Mutations at the interface of an antibody Fv and streptococcal STRMA_0193

The starting design was an antibody Fv that sat across the strands of its target, the Streptococcus UPF0298 protein STRMA_0193. All structures and outcomes here came from prediction, and none was measured in an experiment.

Target: MKTQKRLGLAVYLYYNRDARKLNKYGEILYHSRRMRYLIIYLNQEQSEEVINEIKHLKFVKEVLPSYLDDIDQNFVGNLTR

Starting design: VH: QVQLVQSGAEVKKPGASVKVSCKGSGYTPDMDLYHWVRQAPGQRLEWIGEIFVRELEAKYNQKFKGRVTLTVDISASTAYMELSSLRSEDTAVYYCARHHLLFHPLVAFEIWGQGTLVTVSS VL: DVVMTQSPLSLPVTPGEPASISCRSSQSLVRSSGNTLLNWYLQKPGQSPQLLINGASNRASGVPDRFSGSGSGTDFTLKISRVEAEDVGVYYCMQGTQLPYTFGQGTKVEIK

Residues are numbered sequentially along each chain, and the antibody's are marked heavy or light. Heavy L33, F52, K59 and L101 gathered around target Y30, while heavy E55 and E57 in CDR-H2 made polar contacts with target residues including S32, R34 and Y37. CDR-H3 lay against target L29, Y41, L68 and V76. In CDR-L1, light R31, S33 and N35 converged on target E27. This design was the first template, a role that passed to any variant that scored above the current one.

1. Heavy D30S and L33N changed an aspartate with no stable contact and a leucine resting on target Y30. The variant scored below the template and could not be placed reliably. Losing nonpolar contact with the tyrosine may have mattered, although neither mutation was tested alone.

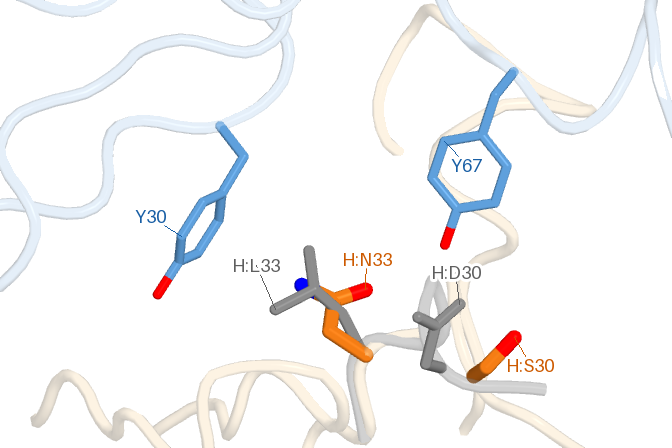
Heavy L33N and D30S overlaid on the template pose near target Y30 and Y67, with old side chains gray, new ones orange and target residues blue. Throughout, dashed lines are the polar contacts of just the one model drawn; a bond that most other predictions lack is treated as absent in the text.

2. Light R31F, S32R and S33G rewrote part of CDR-L1. Light R31 had formed a salt bridge and light S33 a hydrogen bond with target E27, while light S32 grazed target N23 and K24. The result fell below the template. Its pose was uncertain, plausibly because phenylalanine and glycine offered the carboxylate no polar side chain.

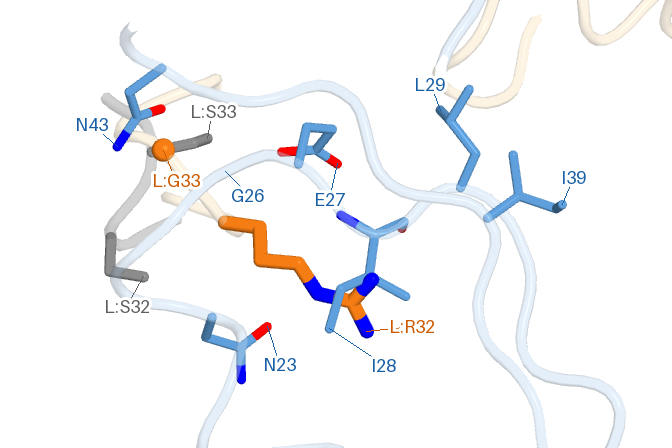
Light S33G and S32R overlaid on the template pose near target N23, G26 and E27.

3. Heavy F103K replaced a CDR-H3 ring that leaned on target V76. It scored above the template and was carried forward. The lysine's backbone hydrogen-bonded to target R6, heavy R54 bonded to target Y12, and heavy L102 reached target G8. Removing the ring may have let the loop settle better, with no evident role for the new charge.

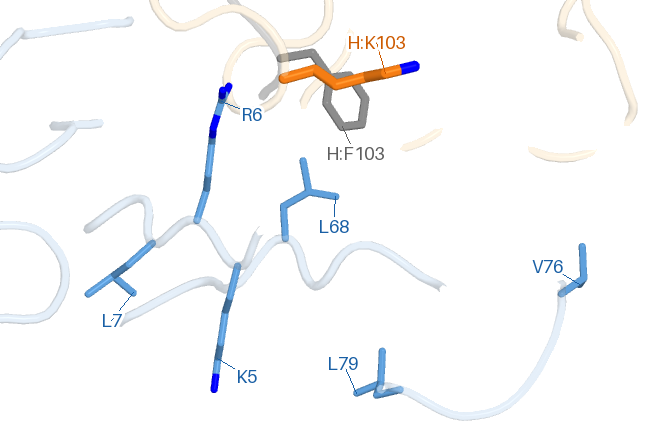
Heavy F103K with target R6, L68 and V76.

4. Heavy H100S and L106F altered residues that only brushed target L68 and E27, respectively. The pair scored below the template. In a shifted pose, the serine had no stable partner and the phenylalanine met target E27, but contacts with target Y12, L29 and G8 were lost. Those losses probably outweighed the gains.

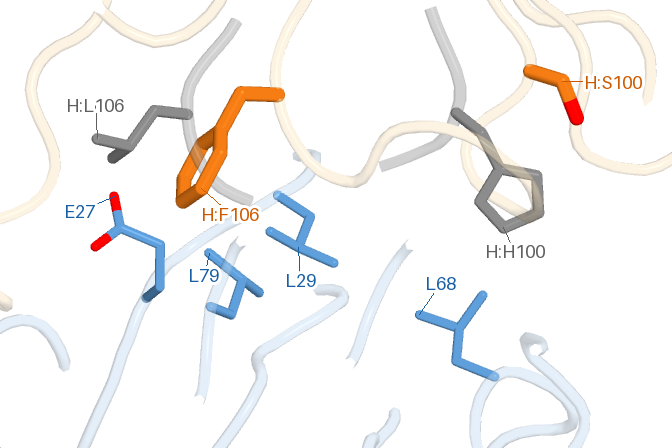
Heavy L106F and H100S with target E27, L29 and L68.

5. Heavy L101Y enlarged a leucine seated against target L29 and Y30. This single mutation scored far below the template, and no dependable pose emerged. The site probably could not accommodate a longer, rigid side chain with a polar tip.

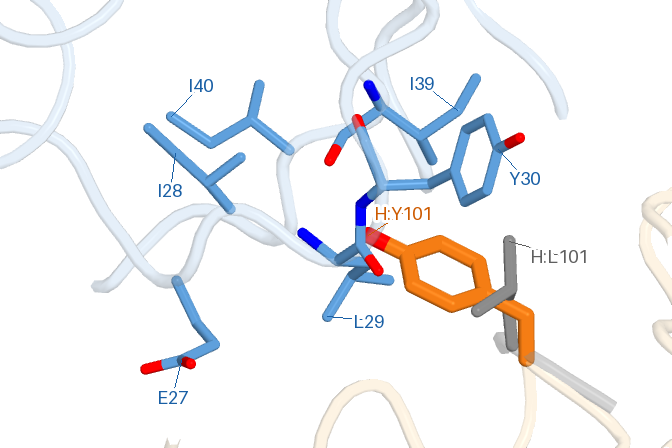
Heavy L101Y overlaid on the template pose near target L29, Y30 and I39.

6. Heavy P29S changed a proline without lasting contacts, and heavy E55D shortened a glutamate touching target R34, M35 and Y37. Scoring above the template, this variant took its place. The aspartate retained target M35 and Y37 but lost the backbone hydrogen bond to target R34. Heavy K103 gained target F75, while heavy E57 gave up contacts. These exchanges did not clearly explain the improvement.

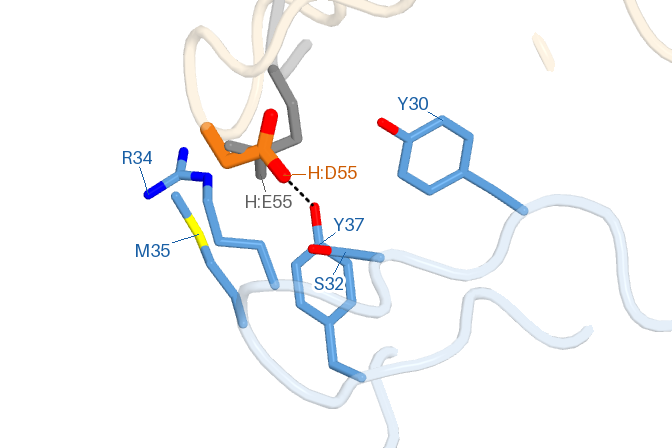
Heavy E55D with target R34, M35 and Y37.

7. This step combined heavy F52R, heavy D55N and light N35D. The phenylalanine had rested on target Y30 and I39, the aspartate had hydrogen-bonded to target Y37, and the asparagine had skimmed target E27 and L79. The variant landed far below the template, without a reliable pose. Both a charge on nonpolar surface and an acid near target E27 were plausible causes.

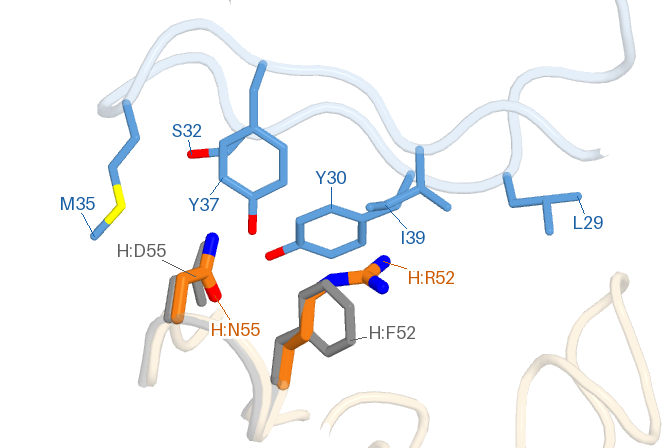
Heavy F52R and D55N overlaid on the template pose near target Y30, Y37 and I39.

8. Light N58D changed a CDR-L2 residue in marginal contact with target V76 and N78. It scored about level with the template and was not kept. The aspartate made no persistent contact, suggesting a position too peripheral to matter much.

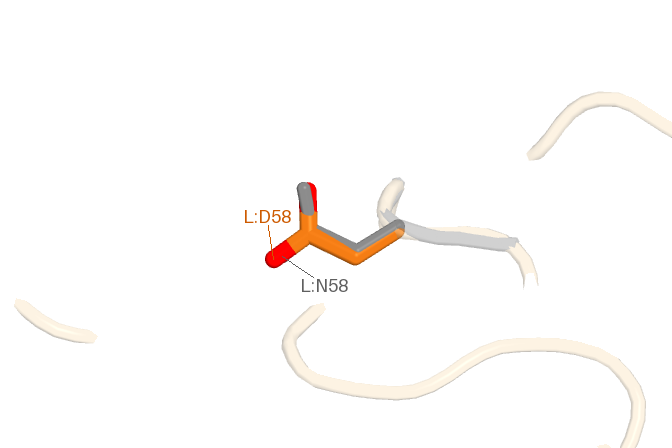
Light N58D, with the template overlaid on the new pose and no target residue close enough to draw.

9. Heavy F52S and D55L removed the ring lying on target Y30 and I39 and the carboxylate bonded to target Y37. Together they scored far below the template. The pose was unresolved, perhaps because CDR-H2 had lost nonpolar bulk and a hydrogen bond at once.

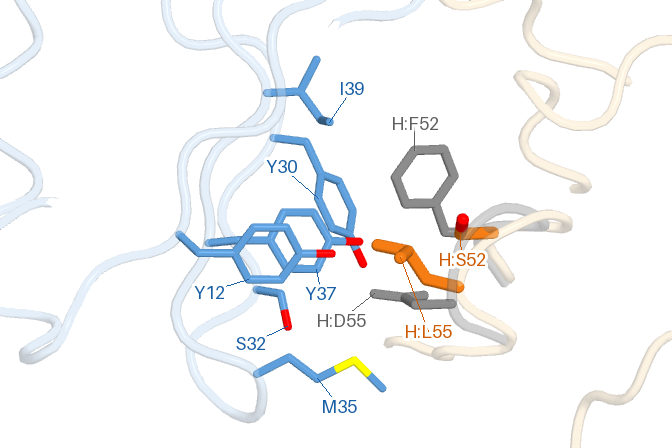
Heavy D55L and F52S overlaid on the template pose near target Y30, M35, Y37 and I39.

10. Heavy F52M and L102H were combined with light N35R. Heavy F52 had covered target Y30 and I39, heavy L102 had fitted against target R6, L7, G8 and L68, and light N35 had grazed target E27. The score dropped far below the template's, and no placement was trustworthy. Polar histidine may have suited the leucine's site poorly, but this step could not separate the three mutations.

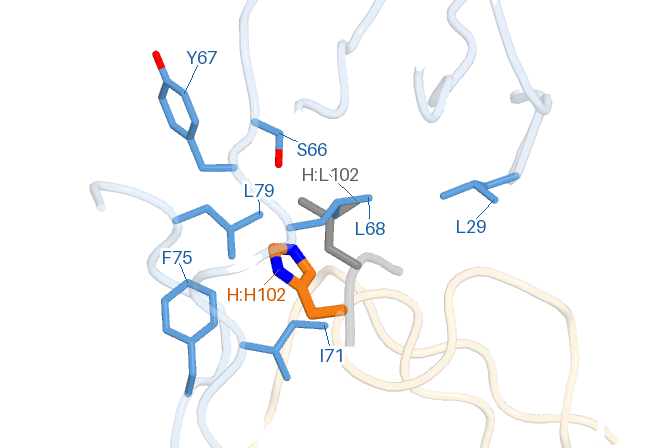
Heavy L102H with target L29, L68 and F75.

11. Heavy R54K and H104Y replaced an arginine hydrogen-bonded to target Y12 and a histidine at the fringe of target R6, F75 and V76. The score hardly moved, so the template stayed. The lysine lay against target Y37 and I39, and the tyrosine against target F75 and G77. New packing may have offset the lost bond.

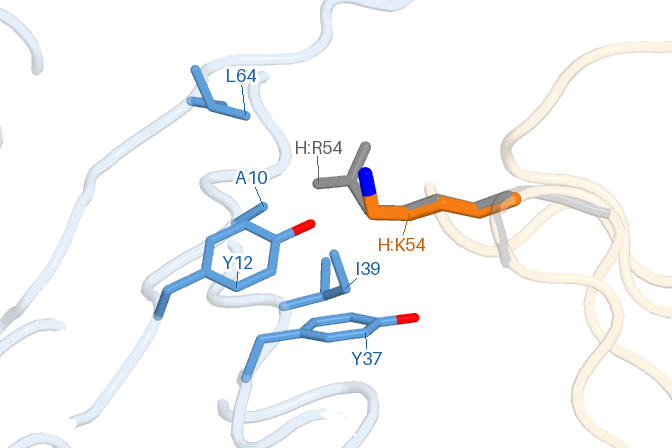
Heavy R54K with target Y12, Y37 and I39.

12. Heavy F52Y added a hydroxyl to the ring contacting target Y30 and I39. It scored below the template. The tyrosine kept both partners and added target Y37, while heavy D55 gained hydrogen bonds, so the contacts did not account for the decline. Partly burying the hydroxyl may have carried a cost.

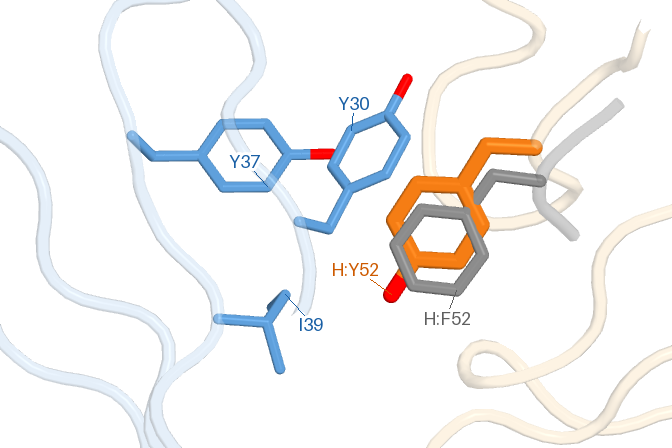
Heavy F52Y with target Y30, Y37 and I39.

13. Heavy K59M and L106S were joined by light N35R. The lysine had touched target Y30 and bonded to the backbone of target H31, the leucine had brushed target L79, and the asparagine had skimmed target E27 and L79. The variant scored above the template and replaced it. In a shifted pose, the methionine kept target Y30, the serine had no stable contact, and the arginine formed a salt bridge with target E27. That charge pairing was a likely contributor, though it was never isolated.

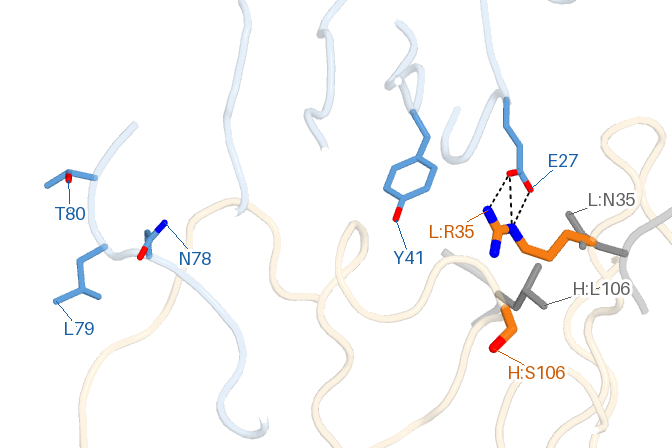
Light N35R and heavy L106S with target E27, Y41 and L79.

14. Heavy K103V and P105Y changed a lysine loosely adjoining target L68 and Q73 to F75, and a proline set against target L29 and Y41. This pair scored far below the template. The pose moved, and although the valine reached target R6 and L68, the tyrosine found no steady partner and heavy L102 left target Y41. Disrupted packing around that residue was a likely cause.

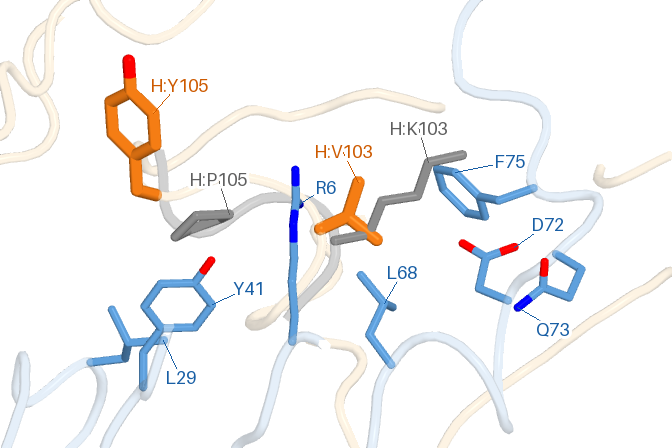
Heavy K103V and P105Y with target R6, L29, Y41 and L68.

15. Heavy L102A, K103L and P105F changed the same lysine and proline, along with a leucine touching target G8, Y41 and L68. The score was again far below the template's. In an altered pose, the new leucine met target I71, F75 and V76, and the phenylalanine kept the proline's partners. However, the alanine lacked target G8 and Y41, and CDR-L1 lost packing against target E27. The added nonpolar contacts apparently could not compensate.

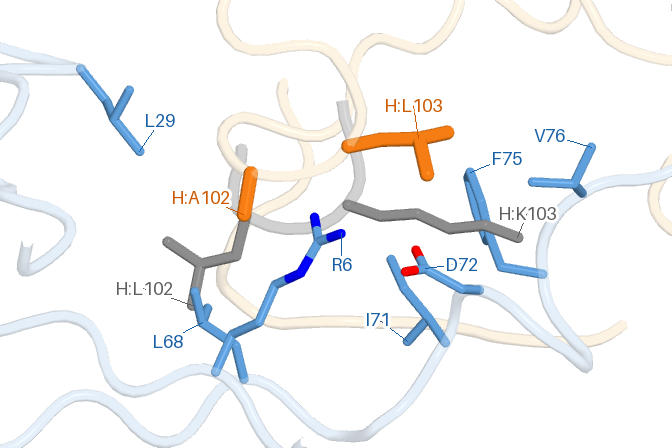
Heavy L102A and K103L with target R6, L68, I71 and F75.

16. Heavy F52M, now alone, replaced the ring on target Y30 and I39. It scored roughly level with the template, which was retained. The pose shifted, the methionine held target Y30, and heavy D55 gained bonds to target S32 and R34. A sizeable nonpolar side chain thus seemed sufficient. This also cast suspicion on heavy L102H in step 10, although the templates differed.

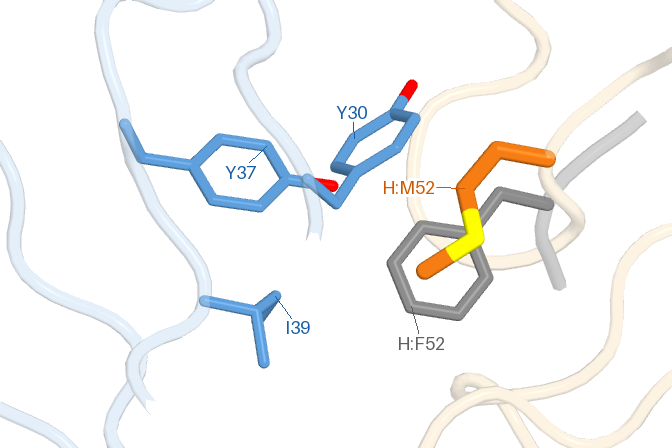
Heavy F52M with target Y30, Y37 and I39.

17. Heavy K103I exchanged the lysine that lightly touched target L68 and Q73 to F75. The score was essentially unchanged, and the mutation was not adopted. The isoleucine settled on target L68 in a shifted pose, suggesting that this position did not need a positive charge.

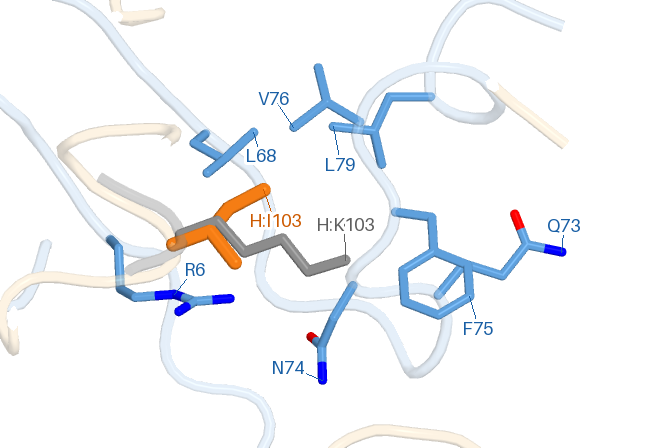
Heavy K103I with target L68, Q73 and F75.

The best design was the variant from step 13, carrying heavy P29S, E55D, K59M, F103K and L106S with light N35R. It scored far above the starting design, and its interface was predicted with confidence.

Final design: VH: QVQLVQSGAEVKKPGASVKVSCKGSGYTSDMDLYHWVRQAPGQRLEWIGEIFVRDLEAMYNQKFKGRVTLTVDISASTAYMELSSLRSEDTAVYYCARHHLLKHPSVAFEIWGQGTLVTVSS VL: DVVMTQSPLSLPVTPGEPASISCRSSQSLVRSSGRTLLNWYLQKPGQSPQLLINGASNRASGVPDRFSGSGSGTDFTLKISRVEAEDVGVYYCMQGTQLPYTFGQGTKVEIK

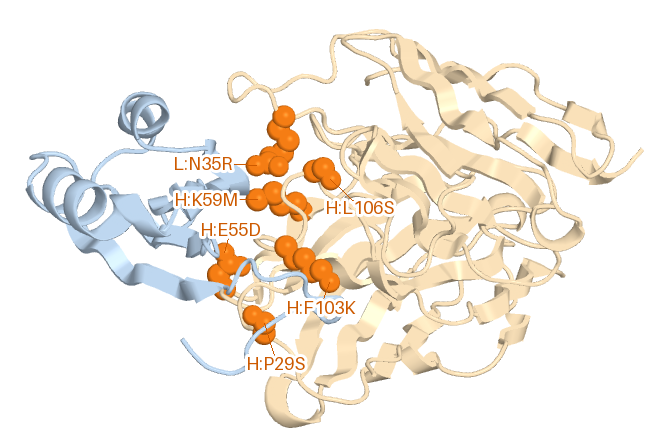
The final complex, with the target pale blue, the antibody pale orange and side chains that differ from the start as orange spheres.

Against this target, the predictions favored a nonpolar center with polar contacts on either side. At the center, heavy L101, L102 and P105 covered target G8, L29, I39, Y41 and L68. Beside target Y30, phenylalanine or methionine suited heavy position 52, and the best design placed methionine at heavy 59. On one flank, heavy D55 hydrogen-bonded to target Y30 and Y37, and heavy E57 to target S32. On the other, light R31, S33 and R35 surrounded target E27 with positive charge and hydrogen-bond donors. At heavy 103, lysine outscored phenylalanine, and isoleucine served about as well as lysine.

The predictions disfavored tyrosine at heavy 52 and, more strongly, at heavy 101. Other features to avoid were seen only in combinations and so were less certain: arginine or serine at heavy 52, loss of the acid at heavy 55, replacement of heavy L102, an aromatic ring in place of heavy P105, and removal of the light-chain partners of target E27 or placement of an acid beside it.